Q: What chemical problem does this site on the Methylicorpusculum flagellar protein FliT pose?

A: Its helices expose greasy side chains among charged and polar ones. A binder must cover the greasy patches while leaving the polar groups a partner or access to water.

Q: The target sequence is: MNAATLEQALDLTEQMLMLALQQEWEQLNQLEALQRETIQSFFNQGAVLTQNDQSLIIKINSLLDQVIALSEDQMHSLNDQMTQMKKGRAAAKAYGQGEP

The starting minibinder, 93 residues long, is: EEEKEEIEEEIEEVKEKAEEIKDVVKSPESLTLKEVFEFIQEVREQLRKLMEIAEKALELNDPEAIKIAEYWSDFLFELLEALNEKLEEILKQ

In silico complex, binder last:
Amino acid sequence: MNAATLEQALDLTEQMLMLALQQEWEQLNQLEALQRETIQSFFNQGAVLTQNDQSLIIKINSLLDQVIALSEDQMHSLNDQMTQMKKGRAAAKAYGQGEP
Amino acid sequence: EEEKEEIEEEIEEVKEKAEEIKDVVKSPESLTLKEVFEFIQEVREQLRKLMEIAEKALELNDPEAIKIAEYWSDFLFELLEALNEKLEEILKQ
Repeated sequence: MNAATLEQALDLTEQMLMLALQQEWEQLNQLEALQRETIQSFFNQGAVLTQNDQSLIIKINSLLDQVIALSEDQMHSLNDQMTQMKKGRAAAKAYGQGEP
Repeated sequence: EEEKEEIEEEIEEVKEKAEEIKDVVKSPESLTLKEVFEFIQEVREQLRKLMEIAEKALELNDPEAIKIAEYWSDFLFELLEALNEKLEEILKQ
């Protein structure tokens, strides 16, 4: 009844992508643990992979790549925020405080 | 100061894992589908940790920590691409 399937993993992965698009990173982290367990349980069953299984693995991996791309975009955004904070402070000193 | 030490420890843990995965990727030993997918997921977990580290570093106004997190993110992304190629090779057979 509780046998893990790649279809269950796909459903979890689709939910992860939706959470990443919504920038719900904490909920994504919780779901990621379950998604990893589901995939591990599937492979631990030792079943021979069908062509349908291979198609599901490809789709799951493609969706996970999209989740990571969104995470990379967030990393760049954080780095940009830090850079803008430094430029803002330097500009304020040169323009506003350094002149008076 | 304790939060900055925690960030440094988290970065070191990511570095150690990233170097371990690099050794596996460069090894001539073939990997099973299960092993490749497990390493792919581990890389993704480490990338997520680096994003959390960067968020903490921004709050602490620590630009060096953000640069280090970005460096290891780029490192792990290259490993992810290599692992994805291995995955595709296994599935085409």

How are designs judged?

A: Every structure and binding verdict here comes from computation, not experiment. Each design is compared with its parent, the best design so far. All mutations are in the binder, which meets FliT mainly through helices 2 and 3.

Q: Is predicted binding better after A57I, P63F, E70A and L80Y, or not?

A: Not better; about unchanged, so the parent stays. Ile57 in helix 2 meets target Met82. In helix 3, Phe63 extends to target Met85, Lys86 and Arg89, and Tyr80 rests against target Asp65 and Ile68. Ala70, however, gives up hydrogen bonds to target His76 and Asn79. Gains and losses may cancel.

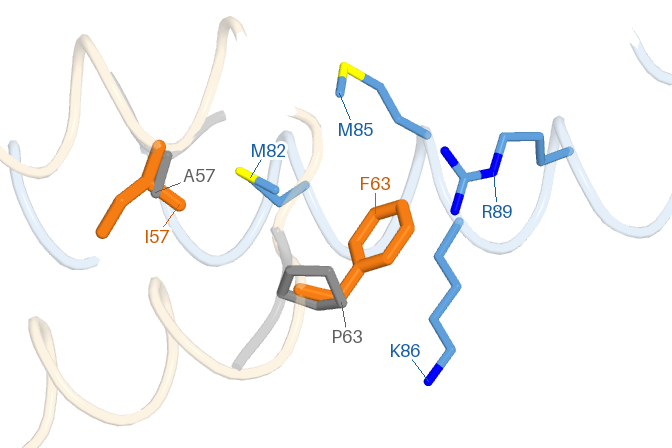
P63F and A57I near target Met82, Met85, Lys86 and Arg89, with old side chains gray, new ones orange and target residues blue. Only one of the repeated predictions is pictured each time, with dashes for its possible hydrogen bonds; the description keeps to bonds found in a majority of the models.

Q: L87M would impair recognition of the target. True?

A: Not true; predicted recognition stays steady. This helix 3 position keeps touching target Asn61 and now reaches Ile57, but the longer side chain brings no clear advantage and is dropped.

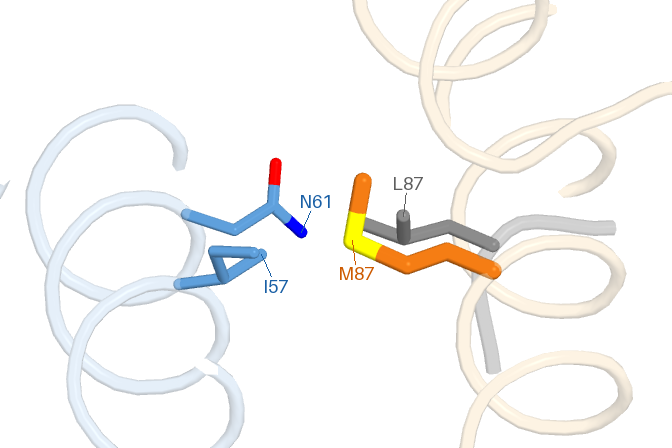
L87M beside target Ile57 and Asn61.

Q: Does L50K strengthen how the binder holds onto the target?

A: No, predicted binding gets weaker. Leu50 in helix 2 only grazes target Met75, whereas lysine lies against it. That does not explain the decline; losing a leucine may disturb the binder's own packing.

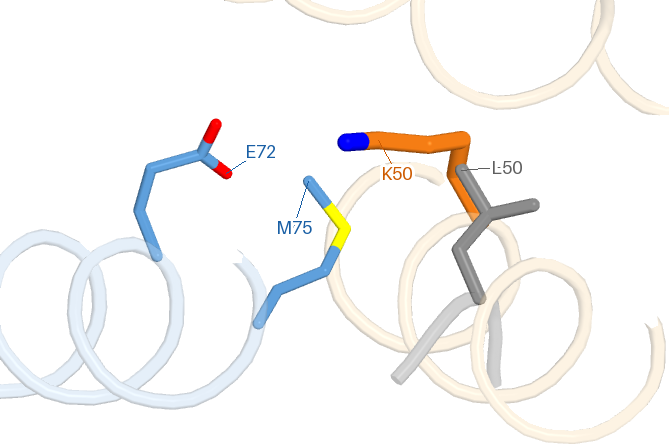
L50K near target Glu72 and Met75.

Q: Is binding better after K34Y, E55S, E70L and L87Y, or not?

A: Not. It's predicted to be worse, with no reliable placement on FliT. In the parent, Lys34 and Glu70 hydrogen-bond to the target, while Glu55 and Leu87 touch target Leu78 and Asn61, respectively. The changes span both binding helices, and none can be blamed alone.

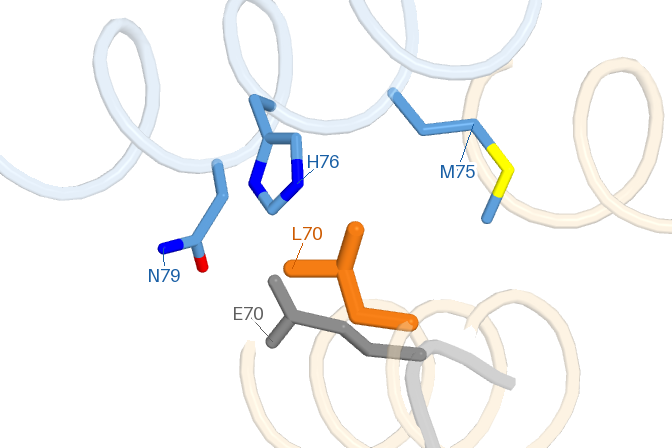
E70L with target Met75, His76 and Asn79.

Q: L33D would impair recognition. True?

A: True, recognition is predicted to suffer. Leu33 in helix 2 nestles against target Phe43 and Leu49; with aspartate, no trustworthy bound arrangement emerges. A carboxylate is costly to strip of water and probably suits this oily patch poorly.

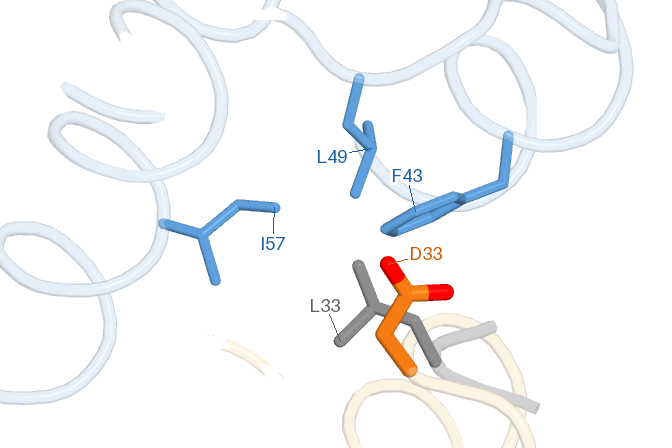
L33D with target Phe43, Leu49 and Ile57.

Q: Does M51V strengthen the binder's hold?

A: Yes, it greatly strengthens predicted binding, and this becomes the parent. Met51 in helix 2 touches target Trp25, Ser71 and Gln74. Valine trades Trp25 for target Met75, and binder Glu55 gains a hydrogen bond to target Gln74. A compact hydrophobic side chain may let the helices settle together more snugly.

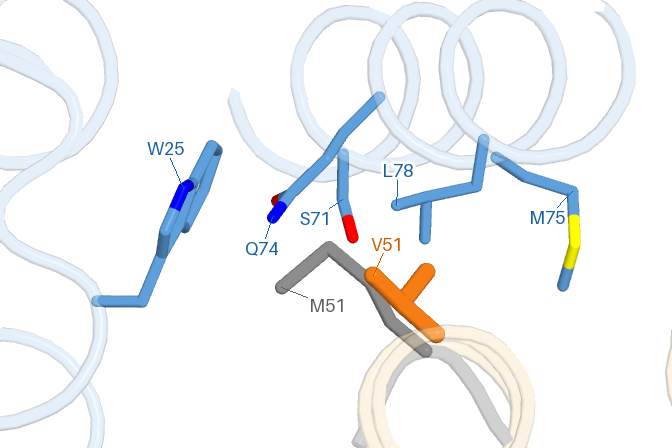
M51V among target Trp25, Ser71, Gln74, Met75 and Leu78.

Q: Is binding better after K34W, E42Q, L47D and V51Y, all in helix 2?

A: No, it's predicted to be far worse. Gln42 loses the salt bridge to target Arg36. Asp47 abandons target Ile68, hydrogen-bonding to Ser71 but bringing its negative charge near Glu72. Tyr51 hydrogen-bonds to target Gln74 as binder Glu55 stops doing so. Repulsion or crowding could outweigh Trp34's broader contact around target Phe43.

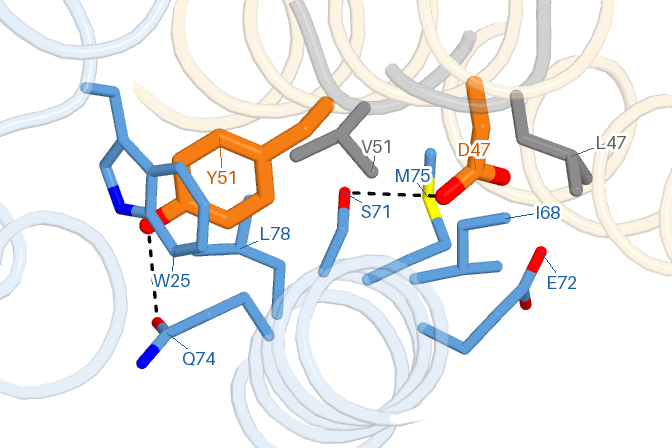
V51Y and L47D near target Ile68, Ser71, Glu72 and Gln74.

Q: R44M, V51W and E52S would impair recognition. True?

A: True, and severely, in the prediction. Arg44 in helix 2 hydrogen-bonds to target Asn61 and forms a salt bridge with Asp65; methionine offers only packing. Ser52 loses the hydrogen bond to target Asn29, and Trp51 puts bulk where valine serves well. Any of these could contribute.

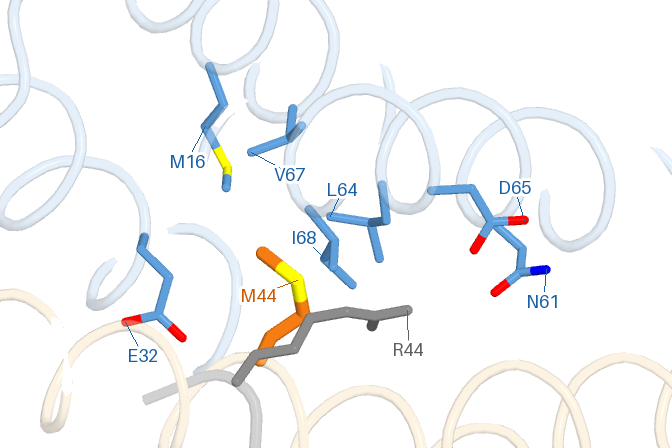
R44M near target Glu32, Asn61, Leu64, Asp65 and Ile68.

Q: Do Q41D, E42D and V51M strengthen the hold?

A: No, modelled binding gets weaker. The short aspartates in helix 2 lose a hydrogen bond to target Gln35 and a salt bridge to Arg36. Restoring Met51 also undoes a favorable mutation, and binder Glu55's bond to target Gln74 disappears, so the aspartates need not be responsible.

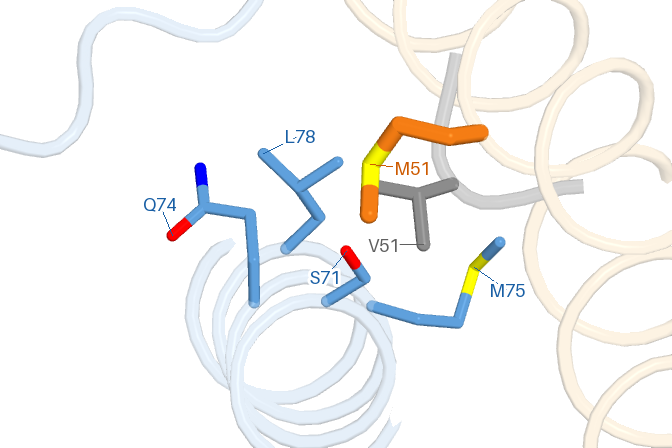
V51M beside target Ser71, Gln74, Met75 and Leu78.

Q: Is binding better after E45K, R48L and P63E, or not?

A: Better, yes, by prediction, and all three join Val51 in the parent. In helix 2, Leu48 gives up arginine's salt bridge to target Glu32 but still covers Leu28 and Ile68. Lys45 forfeits a salt bridge to target Arg36 and lies against it despite their like charges. In helix 3, Glu63 gains a salt bridge to target Lys86. That pairing and a greasier position 48 may outweigh the losses, though their effects are not separable.

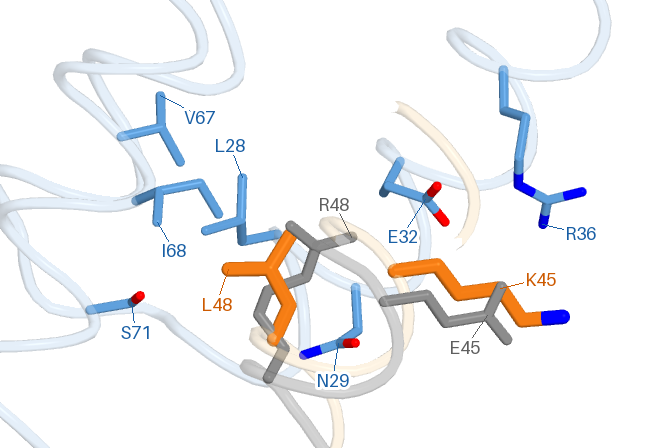
R48L and E45K near target Leu28, Asn29, Glu32, Arg36 and Ile68.

Q: E52N, A57M and A69F would impair recognition. True?

A: True, predicted recognition falls sharply. In helix 2, Asn52 draws back from target Asn29, and Met57 finds no lasting partner. Phe69 in helix 3 touches target Met75, as alanine does, while binder Ala54 loses that contact. Enlarging two alanines may upset how the binder's helices fit together.

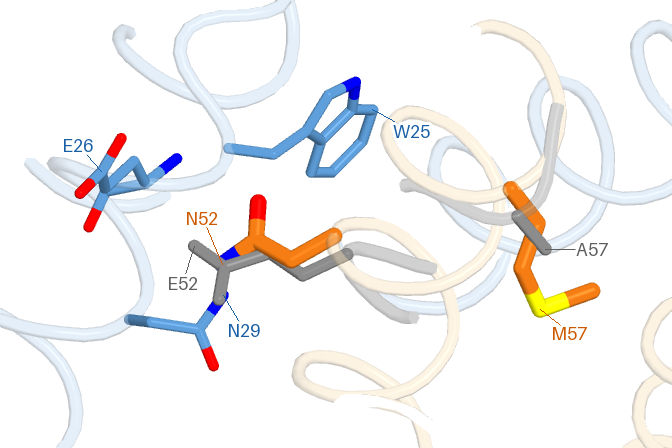
E52N and A57M, with target Trp25, Glu26 and Asn29.

Q: Do Q41Y, R44K, E55W and A69F strengthen the hold?

A: No, expected binding gets much weaker, and the contacts do little to explain it. In helix 2, Tyr41 adds hydrogen bonds, Lys44 keeps arginine's partners, and Trp55 loses the hydrogen bond to target Gln74. Phe69 now only skims target Met75. Its presence in two poor designs is suspicious but not proof.

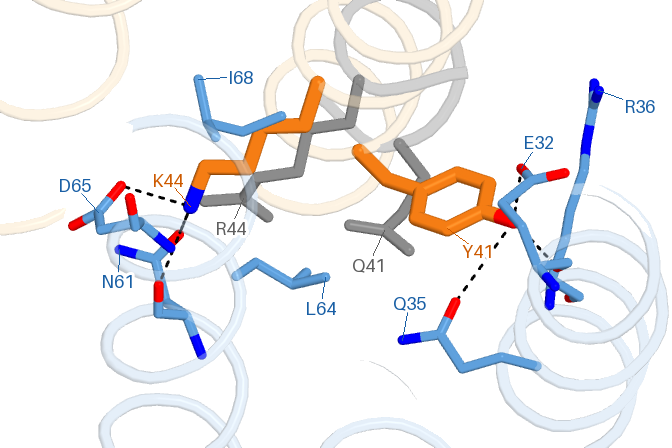
Q41Y and R44K near target Glu32, Gln35, Arg36, Asn61 and Asp65.

Q: Is binding better after K34I, N61D, I66F and L87F, or not?

A: Better, yes, as computed, and all four carry forward. Ile34 in helix 2 loses lysine's hydrogen bond to target Asn44 but covers Phe43 and Leu49, taking over from binder Leu33. Asp61, in a binder loop, forms a salt bridge with target Arg89. In helix 3, Phe66 adds target Leu78 and Phe87 adds target Ile57. Wider hydrophobic coverage and the charge pair are both plausible contributors.

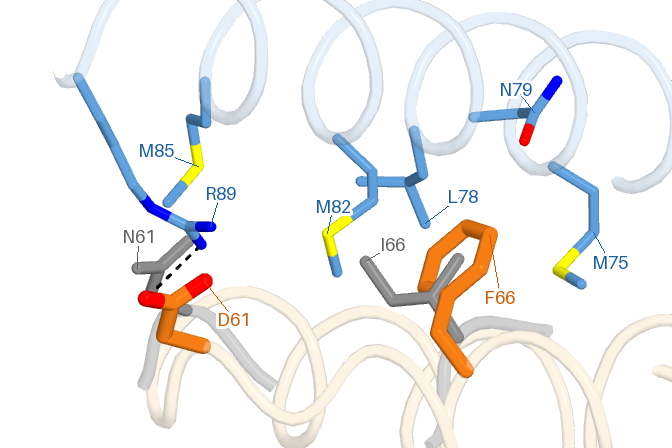
I66F and N61D near target Leu78, Asn79, Met82, Met85 and Arg89.

Q: K45E, E55K and F87K would impair recognition. True?

A: True, modelled recognition is badly impaired, and the binder shifts on FliT. Glu45 bonds to target Asn29 instead of regaining Arg36. Lys55 leaves target Gln74 and Leu78 for Met85. Lys87 leaves target Ile57 and Asn61 for a salt bridge with Asp65. The new polar contacts apparently cannot repay the lost fit.

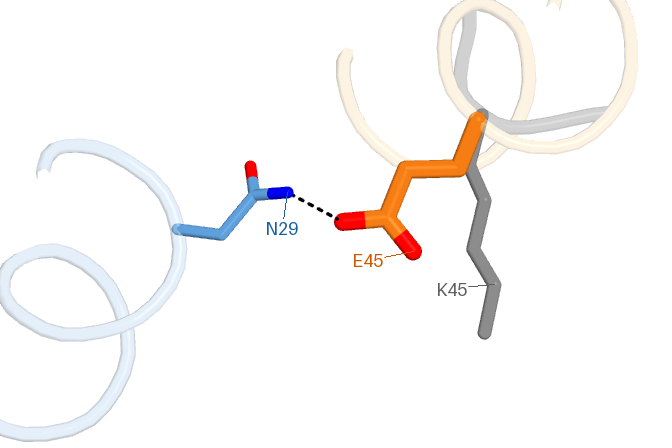
K45E near target Asn29, with the old binder laid onto the new pose.

Q: Do R44L, L48S and L58I, all in helix 2, strengthen the hold?

A: No, predicted binding gets far weaker. Leu44 finds hydrophobic neighbors but cannot replace arginine's bonds to target Asn61 and Asp65. Ser48 scarcely reaches target Trp25 and Leu28, which leucine covers. Ile58 swaps target Gln81 and Met82 for Leu78. Losing polar anchoring and greasy coverage together probably hurts.

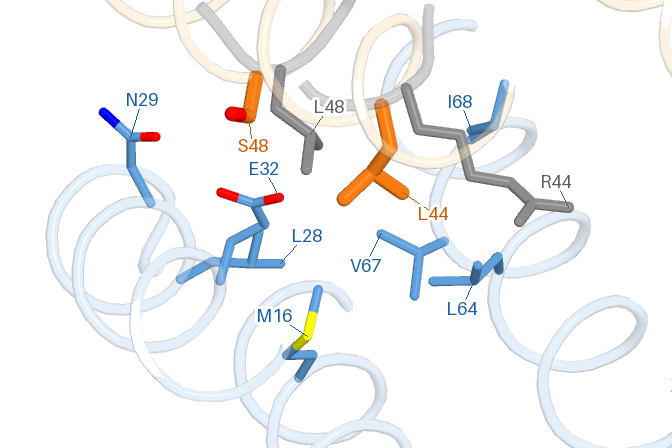
R44L and L48S near target Met16, Leu28, Leu64, Val67 and Ile68.

Q: Is binding better after E42D, E52H and D61Q, or not?

A: Not better; essentially unchanged in the prediction, so the parent stays. Asp42 keeps the salt bridge to target Arg36 this time, and His52 only brushes target Asn29. Gln61 loses the loop's salt bridge to target Arg89, suggesting that this pair is dispensable.

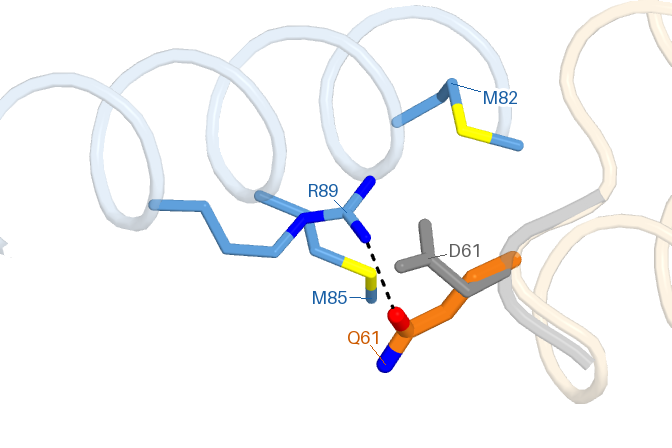
D61Q beside target Met82, Met85 and Arg89.

Q: L33K, I34V, L58K and F87L would impair recognition. True?

A: True, recognition is expected to weaken. Lys33 has no stable partner, Val34 loses target Leu49, and Leu87 loses target Ile57. Lys58 adds a hydrogen bond to target Gln81, seemingly too little to offset the reduced hydrophobic coverage.

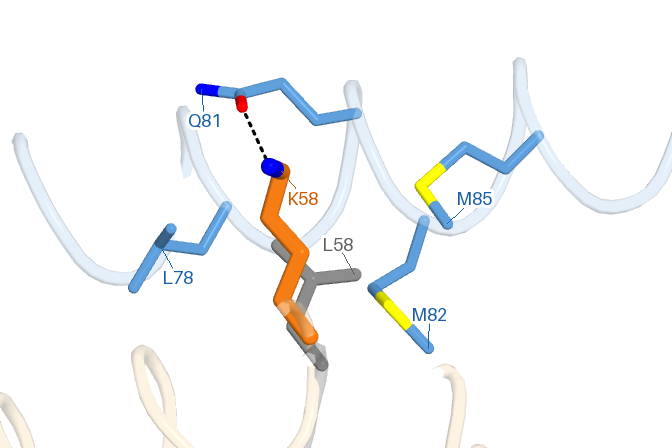
L58K among target Leu78, Gln81, Met82 and Met85.

Q: Does K49L strengthen the hold?

A: No, predicted binding stays roughly where it is, and the parent is kept. Either side chain at this helix 2 position hardly reaches target Asn29, which may be why the charge matters little.

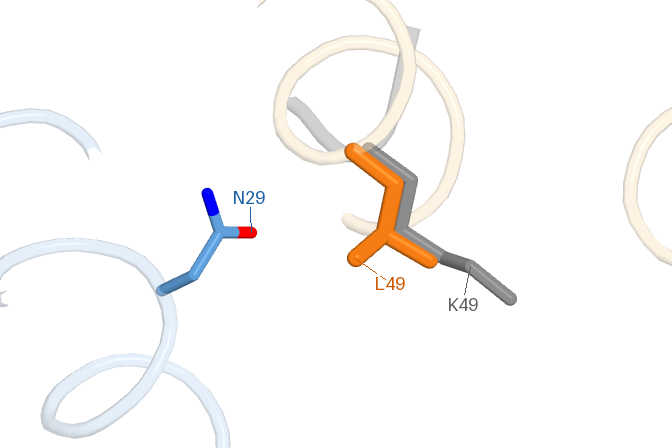
K49L beside target Asn29.

Q: Which design comes out best overall?

A: The one carrying K34I, E45K, R48L, M51V, N61D, P63E, I66F and L87F. It is predicted to bind far better than the start, with a confidently modelled interface.

Its sequence is: EEEKEEIEEEIEEVKEKAEEIKDVVKSPESLTLIEVFEFIQEVRKQLLKLVEIAEKALELDDEEAFKIAEYWSDFLFELLEALNEKFEEILKQ

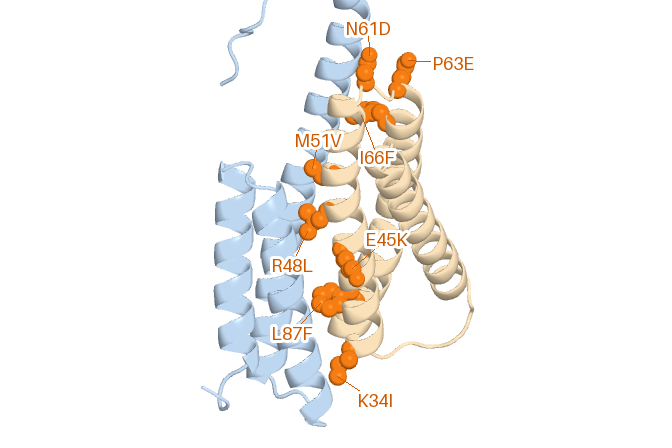
The final complex, with the target pale blue, the binder pale orange and side chains that differ from the start as orange spheres.

Q: So what does FliT want from a binder?

A: The predictions favor a hydrophobic center on helix 2, with Leu47 and Leu48 against target Ile68 and compact Val51 among target Trp25, Ser71, Gln74 and Met75. Valine is the only improvement isolated by a single mutation; the others arrive in groups.

They also favor polar partners around that center: binder Arg44 for target Asn61 and Asp65, Gln41 for target Gln35, an acid at 42 for target Arg36, and Glu55 for target Gln74. Farther out, they favor substantial hydrophobic side chains, with Ile34 and Phe37 on target Phe43, Phe87 on target Ile57, and Leu58 and Phe66 around target Met82. Acids at binder positions 61 and 63 complement target Arg89 and Lys86, though the first seems optional.

The predictions disfavor aspartate at binder position 33 and lysine at 50. With less certainty about individual causes, they also disfavor bulk at 51 or 69, a purely greasy residue at 44, and polar or charged replacements at 47, 48 and 87.